Designing a minibinder against a Methylotenera RelE/ParE family toxin

The target was a RelE/ParE family toxin from a type II toxin-antitoxin system of Methylotenera sp. The binder was a 74-residue miniprotein. All structures here were modelled, and every effect on binding is a prediction drawn from them rather than a measurement.

Target sequence: MYTFIELPIFTRYAADYFGDDALAELQASIAKNPNQGDVIRGTNGVRKLRWSRAGMGKRGGVRVIYFVQDSLGRIWLLTVYAKSSQENIAVSTLNQLKEVAENANII

Starting binder sequence: MKKRVYIYDNDGDEQTVNVDEISEEEFKEILKSLAPDGIISDEQTKLIRSLLLKGVSRVTFMDKDGDRLKVELE

The predicted pose of the binder on its target:
């Protein structure tokens, strides 16, 4: 069993890229292989997954930013962006997003 | 602070809950009634409630068969 936890920025941007069925496909893929995304250097475990939306060709690519929290099957969906709007998010921004997630979980 | 959530199961059943106005036990029973196979742990219900109260926007449980329970902050 997996628990997917969305930061507000993920939920907002994901609405632009995923209907519910497409989001379920993403979630199922991560559940099968939580470590499939590449760890981003300097973030201590934040991963980038290159994901292709069905039927969208090379313009349909998105980057899903997430991290896997411990053996309890918790997966934090931090943000998502289109490949075409581009580029790497700053490591400091990724660490801020991870810190938000960690602070929410400390309770 | 008021926190209203929508809870959706795989069958399309929906419940609206003011998560800041009910007890942990009441929240647990609601989640348990909607969870896939009726299985959700006390630890998971506490986690979800805590996350929603801290402003997490959506939490999805997914079981081994891919069935989902979604809890979404209004």
């Amino acid at each position: 069993m997996y628990t997917f936890i969305e930061l507000p920025i993920f939920t907002r941007y994901a609405a632009d890229y995923f209907g519910d069925d497409a989001l379920a496909e993403l979630q199922a893929s991560i559940a099968k292989n939580p470590n499939q995304g590449d760890v981003i250097r300097g973030t201590n475990g934040v991963r980038k997954l290159r994901w292709s939306r069905a039927g969208m060709g090379k313009r349909g690519g998105v980057r899903v930013i997430y991290f896997v929290q411990d053996s309890l099957g918790r997966i934090w969906l931090l943000t998502v962006y289109a490949k075409s709007s581009q580029e790497n998010i700053a490591v400091s921004t990724l660490n801020q997003l991870k810190e938000v997630a960690e602070n929410a979980n400390i309770i | 602070m008021k926190k209203r959530v929508y809870i959706y199961d795989n069958d399309g059943d929906e419940q609206t809950v003011n998560v800041d106005e009910i007890s942990e036990e009441e929240f647990k029973e609601i989640l348990k009634s909607l969870a896939p196979d009726g299985i959700i742990s006390d630890e998971q219900t506490k986690l979800i409630r805590s996350l929603l109260l801290k402003g997490v926007s959506r939490v999805t449980f997914m079981d081994k068969d891919g069935d989902r329970l979604k809890v979404e902050l209004e």

The site centred on the target's N-terminal strand, Y2 to E6, with a helical face bearing D20, A24, Q27 and A28 to one side and a patch formed by I5, R74, W76 and A104 to the other. The binder's third strand, S57 to M62, paired with the target strand through backbone hydrogen bonds. Its second helix lay against the patch, and its fourth strand reached the helical face. A script chose the binder mutations, and each round was compared with the baseline, the best design up to that point.

Round 1, M62→F/K64→Q, was predicted to weaken binding. The methionine had packed against target F4, Q27 and A28. Phenylalanine kept the backbone pairing with target Y2 but lost A28, and binder R68 lost its contacts with target A24 and Q27. Position 64 only grazed target M1 either way. A rigid ring may fit this surface less well than a flexible chain.

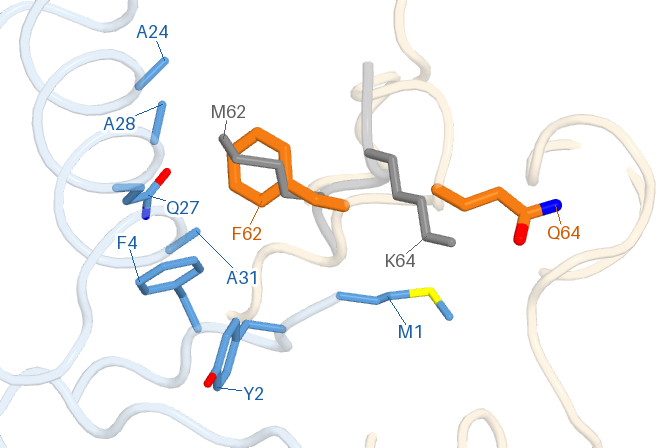
M62→F/K64→Q near target M1, F4, Q27 and A28, with old side chains in gray, new ones in orange and target residues in blue. In every panel, a dashed line is a polar contact in that particular model; some don't hold up in repeat predictions, and the text doesn't count them.

In round 2, V56→A/M62→L lowered predicted affinity. Alanine gave up the valine's packing on target I5 and W76, while leucine still packed on target F4 but not on Q27 or A28. Both mutations removed contact, so the loss could not be assigned to either.

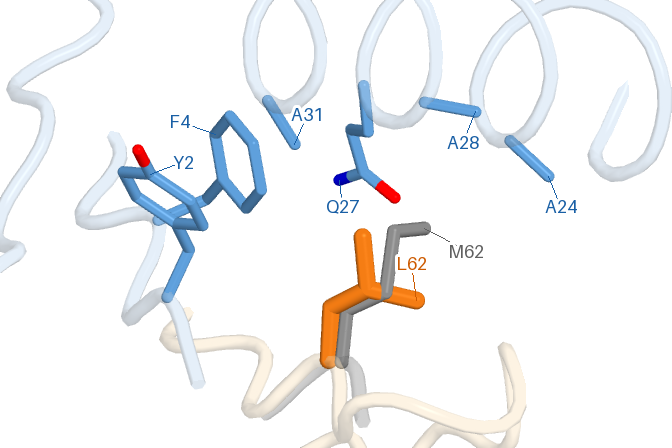
M62→L beside target F4, Q27 and A28.

With Q44→K/F61→V in round 3, predicted affinity increased. In the second helix, lysine formed a hydrogen bond to target T3, which glutamine had only brushed. On the pairing strand, valine packed on target M1, whereas phenylalanine had rested on T3. The smaller residue may have made room for the lysine, though neither was tested alone. Binder V59 lost its packing on target I5, but the pair became the new baseline.

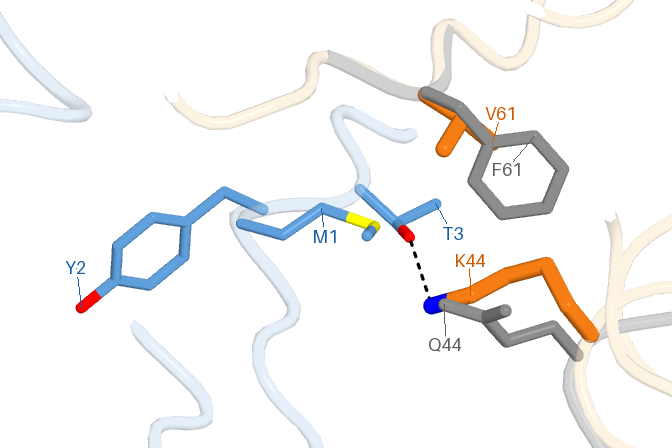
F61→V and Q44→K around target M1, Y2 and T3.

Round 4 tried K28→A/M62→L, which was predicted to be neutral. Binder position 28, in the first helix, had no steady contact with the target. Leucine held target F4 and Q27 but lost A28, while binder K54 gained a hydrogen bond to the backbone of target A104. The baseline was kept.

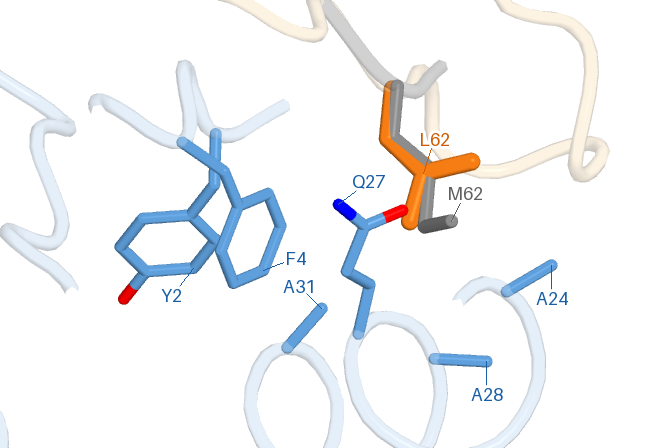
M62→L with target Y2, F4, Q27 and A28.

For V56→Y/R68→M in round 5, predicted affinity fell. Tyrosine extended the loop's packing from target I5 to L7 and W76, but methionine could not keep the arginine's salt bridge to target D20. Despite some added packing elsewhere, binder K44 lost its hydrogen bond to target T3 and binder S57 its backbone pairing with target E6. The extra hydrophobic contact apparently did not repay these polar losses.

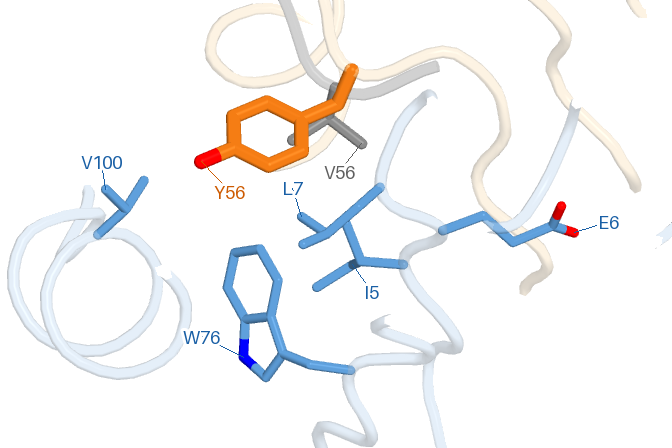
V56→Y among target I5, L7 and W76.

Round 6, L47→I/V61→G, was predicted to be strongly deleterious. Isoleucine packed on target R74 as leucine had. Glycine abandoned target M1, and the hydrogen bond from binder K44 to target T3 also disappeared. Having no side chain and a poor tendency to form strands, glycine was the likelier cause.

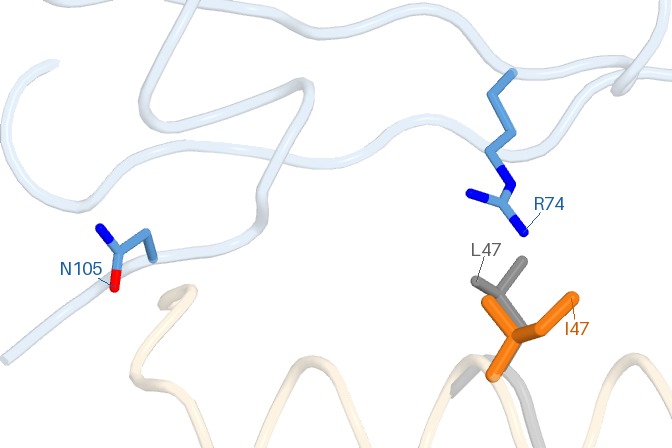
L47→I next to target R74 and N105.

G55→A/V61→M, in round 7, brought a large decrease in predicted affinity. Loop position 55 only skimmed target P8 before and after. Methionine, although longer than valine, lost the packing on target M1, suggesting that shape mattered more than size at 61. Replacing a loop glycine could also have strained the backbone.

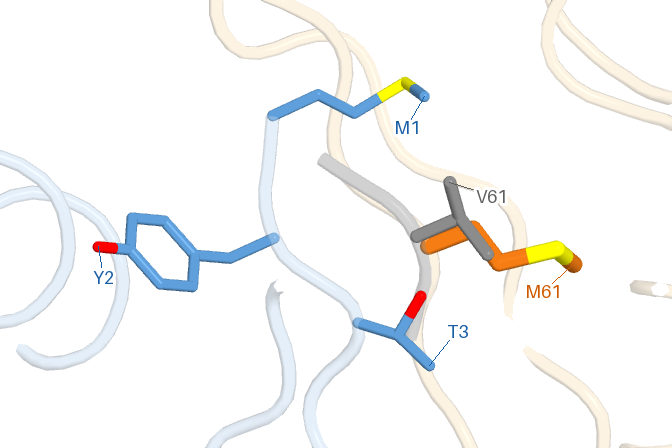
V61→M near target M1, Y2 and T3.

In round 8, K44→H/V59→W was predicted to weaken binding sharply. The model could not place this binder reliably, so its contacts could not be read. The lysine had bonded to target T3, and the valine had sat lightly against T3 and F4. Histidine may have been too short, or tryptophan too large for the paired strands.

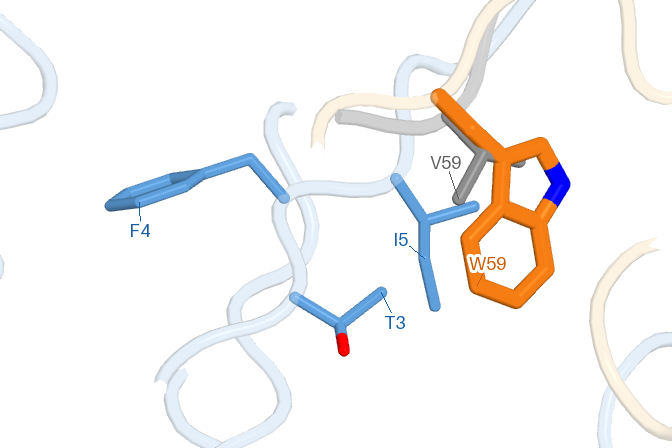
V59→W by target T3, F4 and I5.

Predicted affinity decreased with S57→T/M62→I in round 9. Serine had hydrogen-bonded to the backbone of target E6 and L7 and packed on P8, besides engaging T11. Threonine kept only the T11 contacts, perhaps because its added methyl group crowded the end of the strand. Isoleucine at 62 also fell short of target A28.

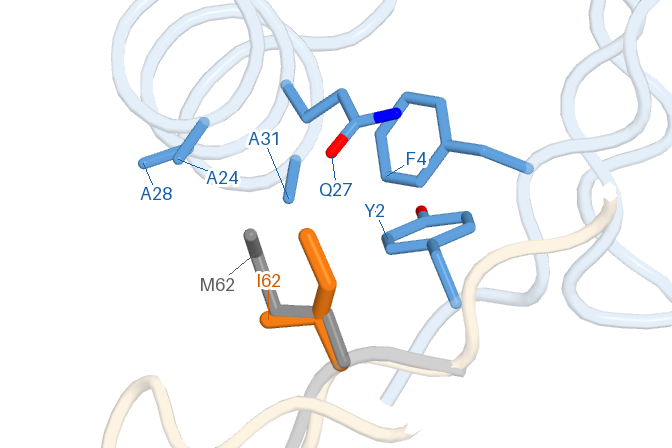
M62→I facing target F4, Q27 and A28.

Round 10 introduced R58→F/V61→A, and predicted affinity fell steeply. Phenylalanine kept the backbone pairing and packing with target E6 but had no charge for the salt bridge. Alanine lost target M1, and binder S57 lost its bonds to the backbone of target E6 and L7. Both ends of the pairing strand thus gave up contacts.

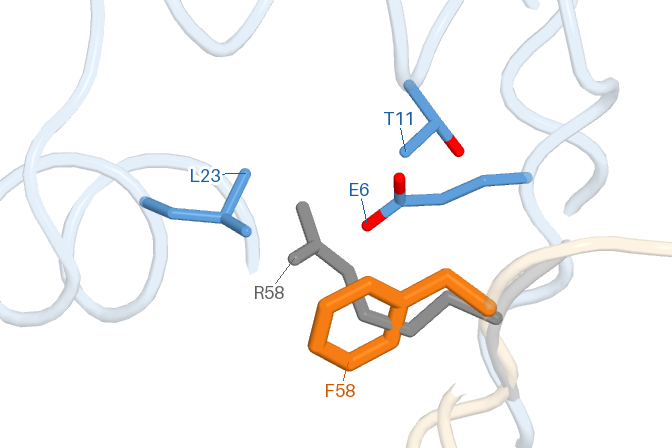
R58→F with target E6, T11 and L23.

L47→K/K70→S, in round 11, left predicted affinity essentially unchanged. Lysine at 47 brought a positive charge close to target R74, but it also hydrogen-bonded to target N105 and packed on N105 and I107. Serine at 70 dropped the salt bridge to target D20. Gains and losses may have cancelled, and the pair was not adopted.

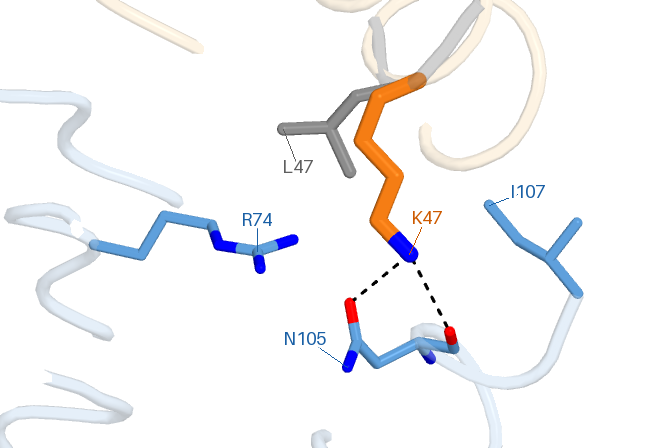
L47→K among target R74, N105 and I107.

Round 12, S57→V/R58→W, was predicted to reduce affinity greatly. No dependable binding arrangement emerged, so the explanation rested on chemistry alone. Valine lacked the hydroxyl that let serine bond to the target around L7 and T11, and tryptophan replaced the charged partner of target E6 with a bulky neutral ring.

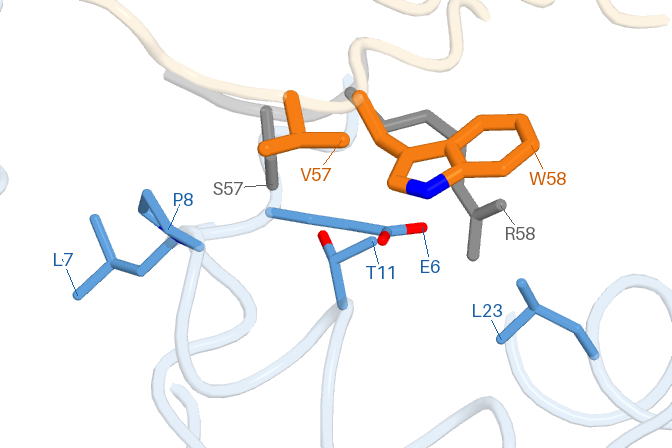
R58→W and S57→V near target E6, L7, P8 and T11.

In round 13, I39→V/E43→D was predicted to strengthen binding. Valine, in a binder loop, packed on target M1, where isoleucine had made no steady contact. Position 43, in the second helix, stayed clear of the target, and binder K54 gained a hydrogen bond to the backbone of target A104. A closer fit around M1 was a plausible reason, though the mutations were not separated. Both were carried into the baseline.

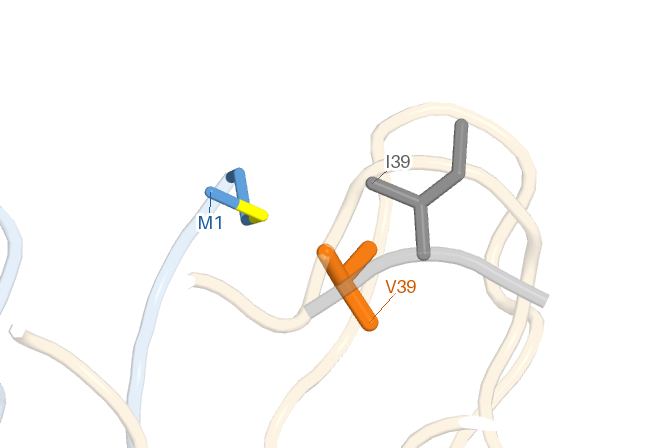
I39→V beside target M1, with the old binder laid onto the new pose.

V56→A/K64→E followed in round 14 and was predicted to be deleterious. Alanine lost the packing on target I5, while position 64 had no steady contact with either charge. Binder L51 also stopped packing on target A104, and binder K54 lost its hydrogen bond there, hinting that the second helix had loosened.

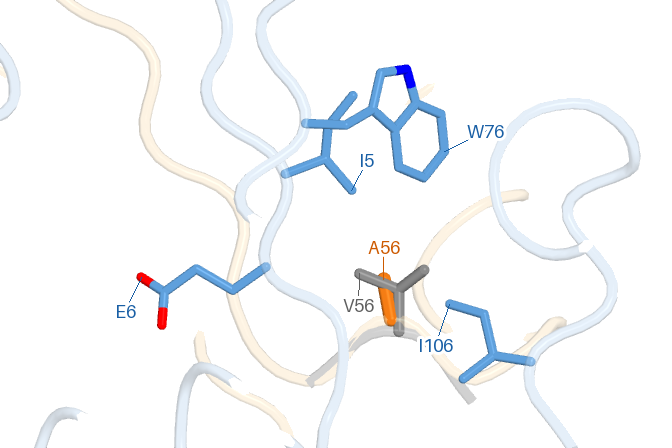
V56→A near target I5, E6 and W76.

With L51→F/R58→F in round 15, predicted affinity dropped a long way. Phenylalanine at 51 retained the leucine's contacts with target I5, W76 and A104 and added R74. At 58, the salt bridge to target E6 was lost again. That loss was shared with round 10 and was the leading suspect, although crowding at 51 could not be excluded.

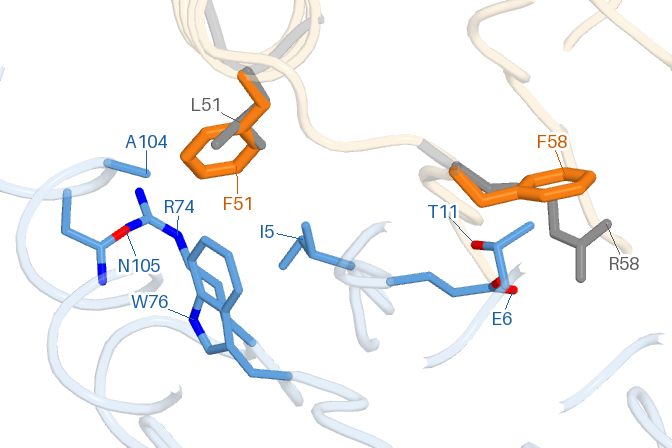
L51→F and R58→F with target I5, E6, R74, W76 and A104.

Round 16, E24→A/M62→L, decreased predicted affinity. Binder position 24, in the first helix, had no steady contact with the target. Leucine kept target F4 but lost Q27 and A28. Since the same leucine had been tolerated in round 4, its cost seemed modest or dependent on the accompanying mutation.

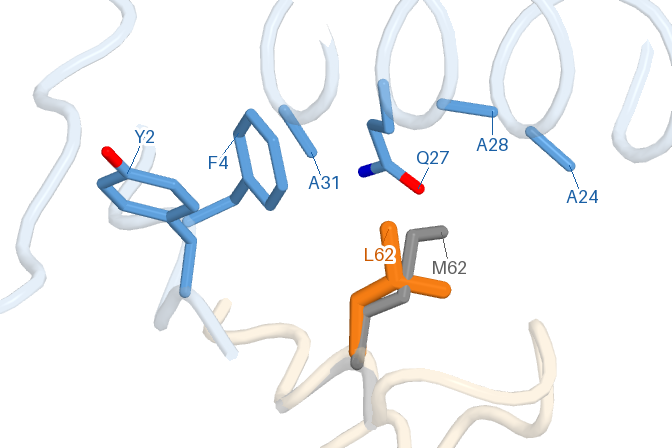
M62→L against target F4, A24, Q27 and A28.

In round 17, V17→A/V56→A was predicted to have little effect, and the baseline stood. Binder position 17, in the second strand, was away from the interface. Alanine at 56 again lost its packing on target I5, and contacts with target T11, Q27 and A104 slipped elsewhere. The contacts did not explain why this pair fared better than those in rounds 2 and 14.

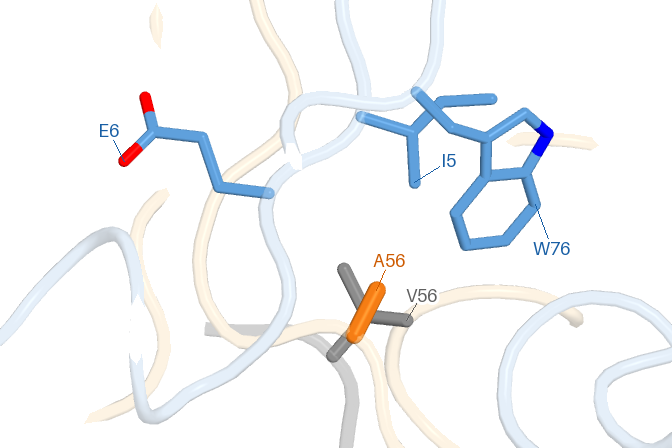
V56→A beside target I5, E6 and W76.

M62→L/K70→R, in round 18, was predicted to be neutral. Leucine again gave up target Q27 and A28, while arginine preserved the salt bridge to target D20, as expected for an exchange of positive residues. Neither mutation was kept.

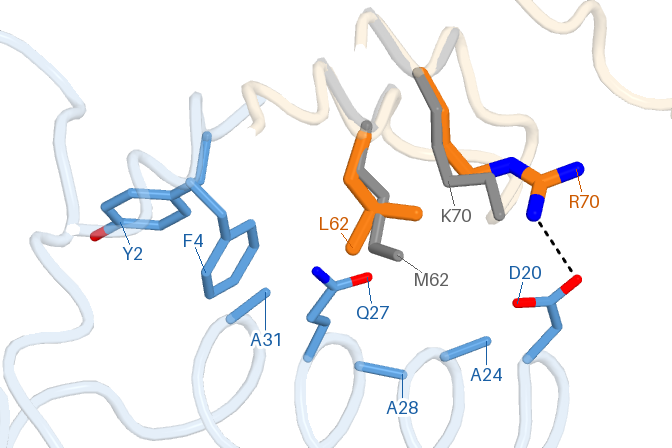
M62→L and K70→R with target F4, D20, Q27 and A28.

The best design overall came from round 13 and differed from the start by I39→V/E43→D/Q44→K/F61→V. Its predicted affinity was much higher than the starting binder's, and its interface was modelled with confidence.

Final binder sequence: MKKRVYIYDNDGDEQTVNVDEISEEEFKEILKSLAPDGVISDDKTKLIRSLLLKGVSRVTVMDKDGDRLKVELE

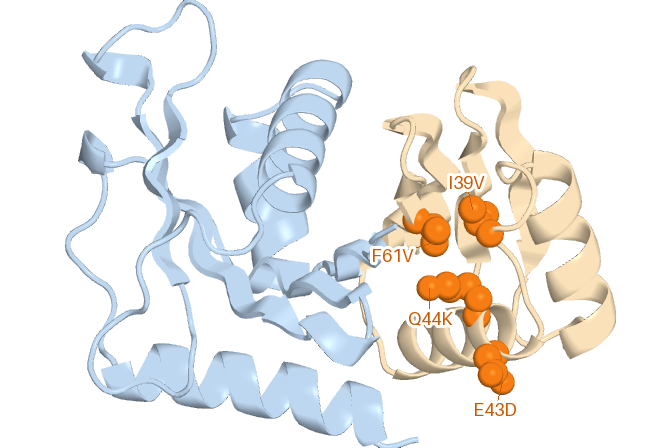
The final complex, with the target in pale blue, the binder in pale orange and side chains that differ from the start as orange spheres.

The predictions favor a binder that pairs a strand with target Y2, F4 and E6 and secures both ends. At one end, they favor compact valines at binder 39 and 61 against target M1, with K44 bonding to target T3. At the other, they favor a small hydroxyl at binder 57 and arginine at 58 to pair with the charge of target E6. On the flanks, binder L51 and V56 suited the hydrophobic patch around target I5, and positive residues at binder 68 and 70 complemented target D20. Flexible methionine at 62 best covered target F4, Q27 and A28, though leucine was sometimes tolerated, as was lysine at 47.

Because mutations always came in pairs, these preferences are inferences. The predictions argue most strongly against aromatic residues at binder 58 and against glycine, alanine or methionine at 61, and more tentatively against branching at 57 or added bulk at 51, 56 and 59. Extra packing was not predicted to pay off when a salt bridge or strand hydrogen bond was lost with it.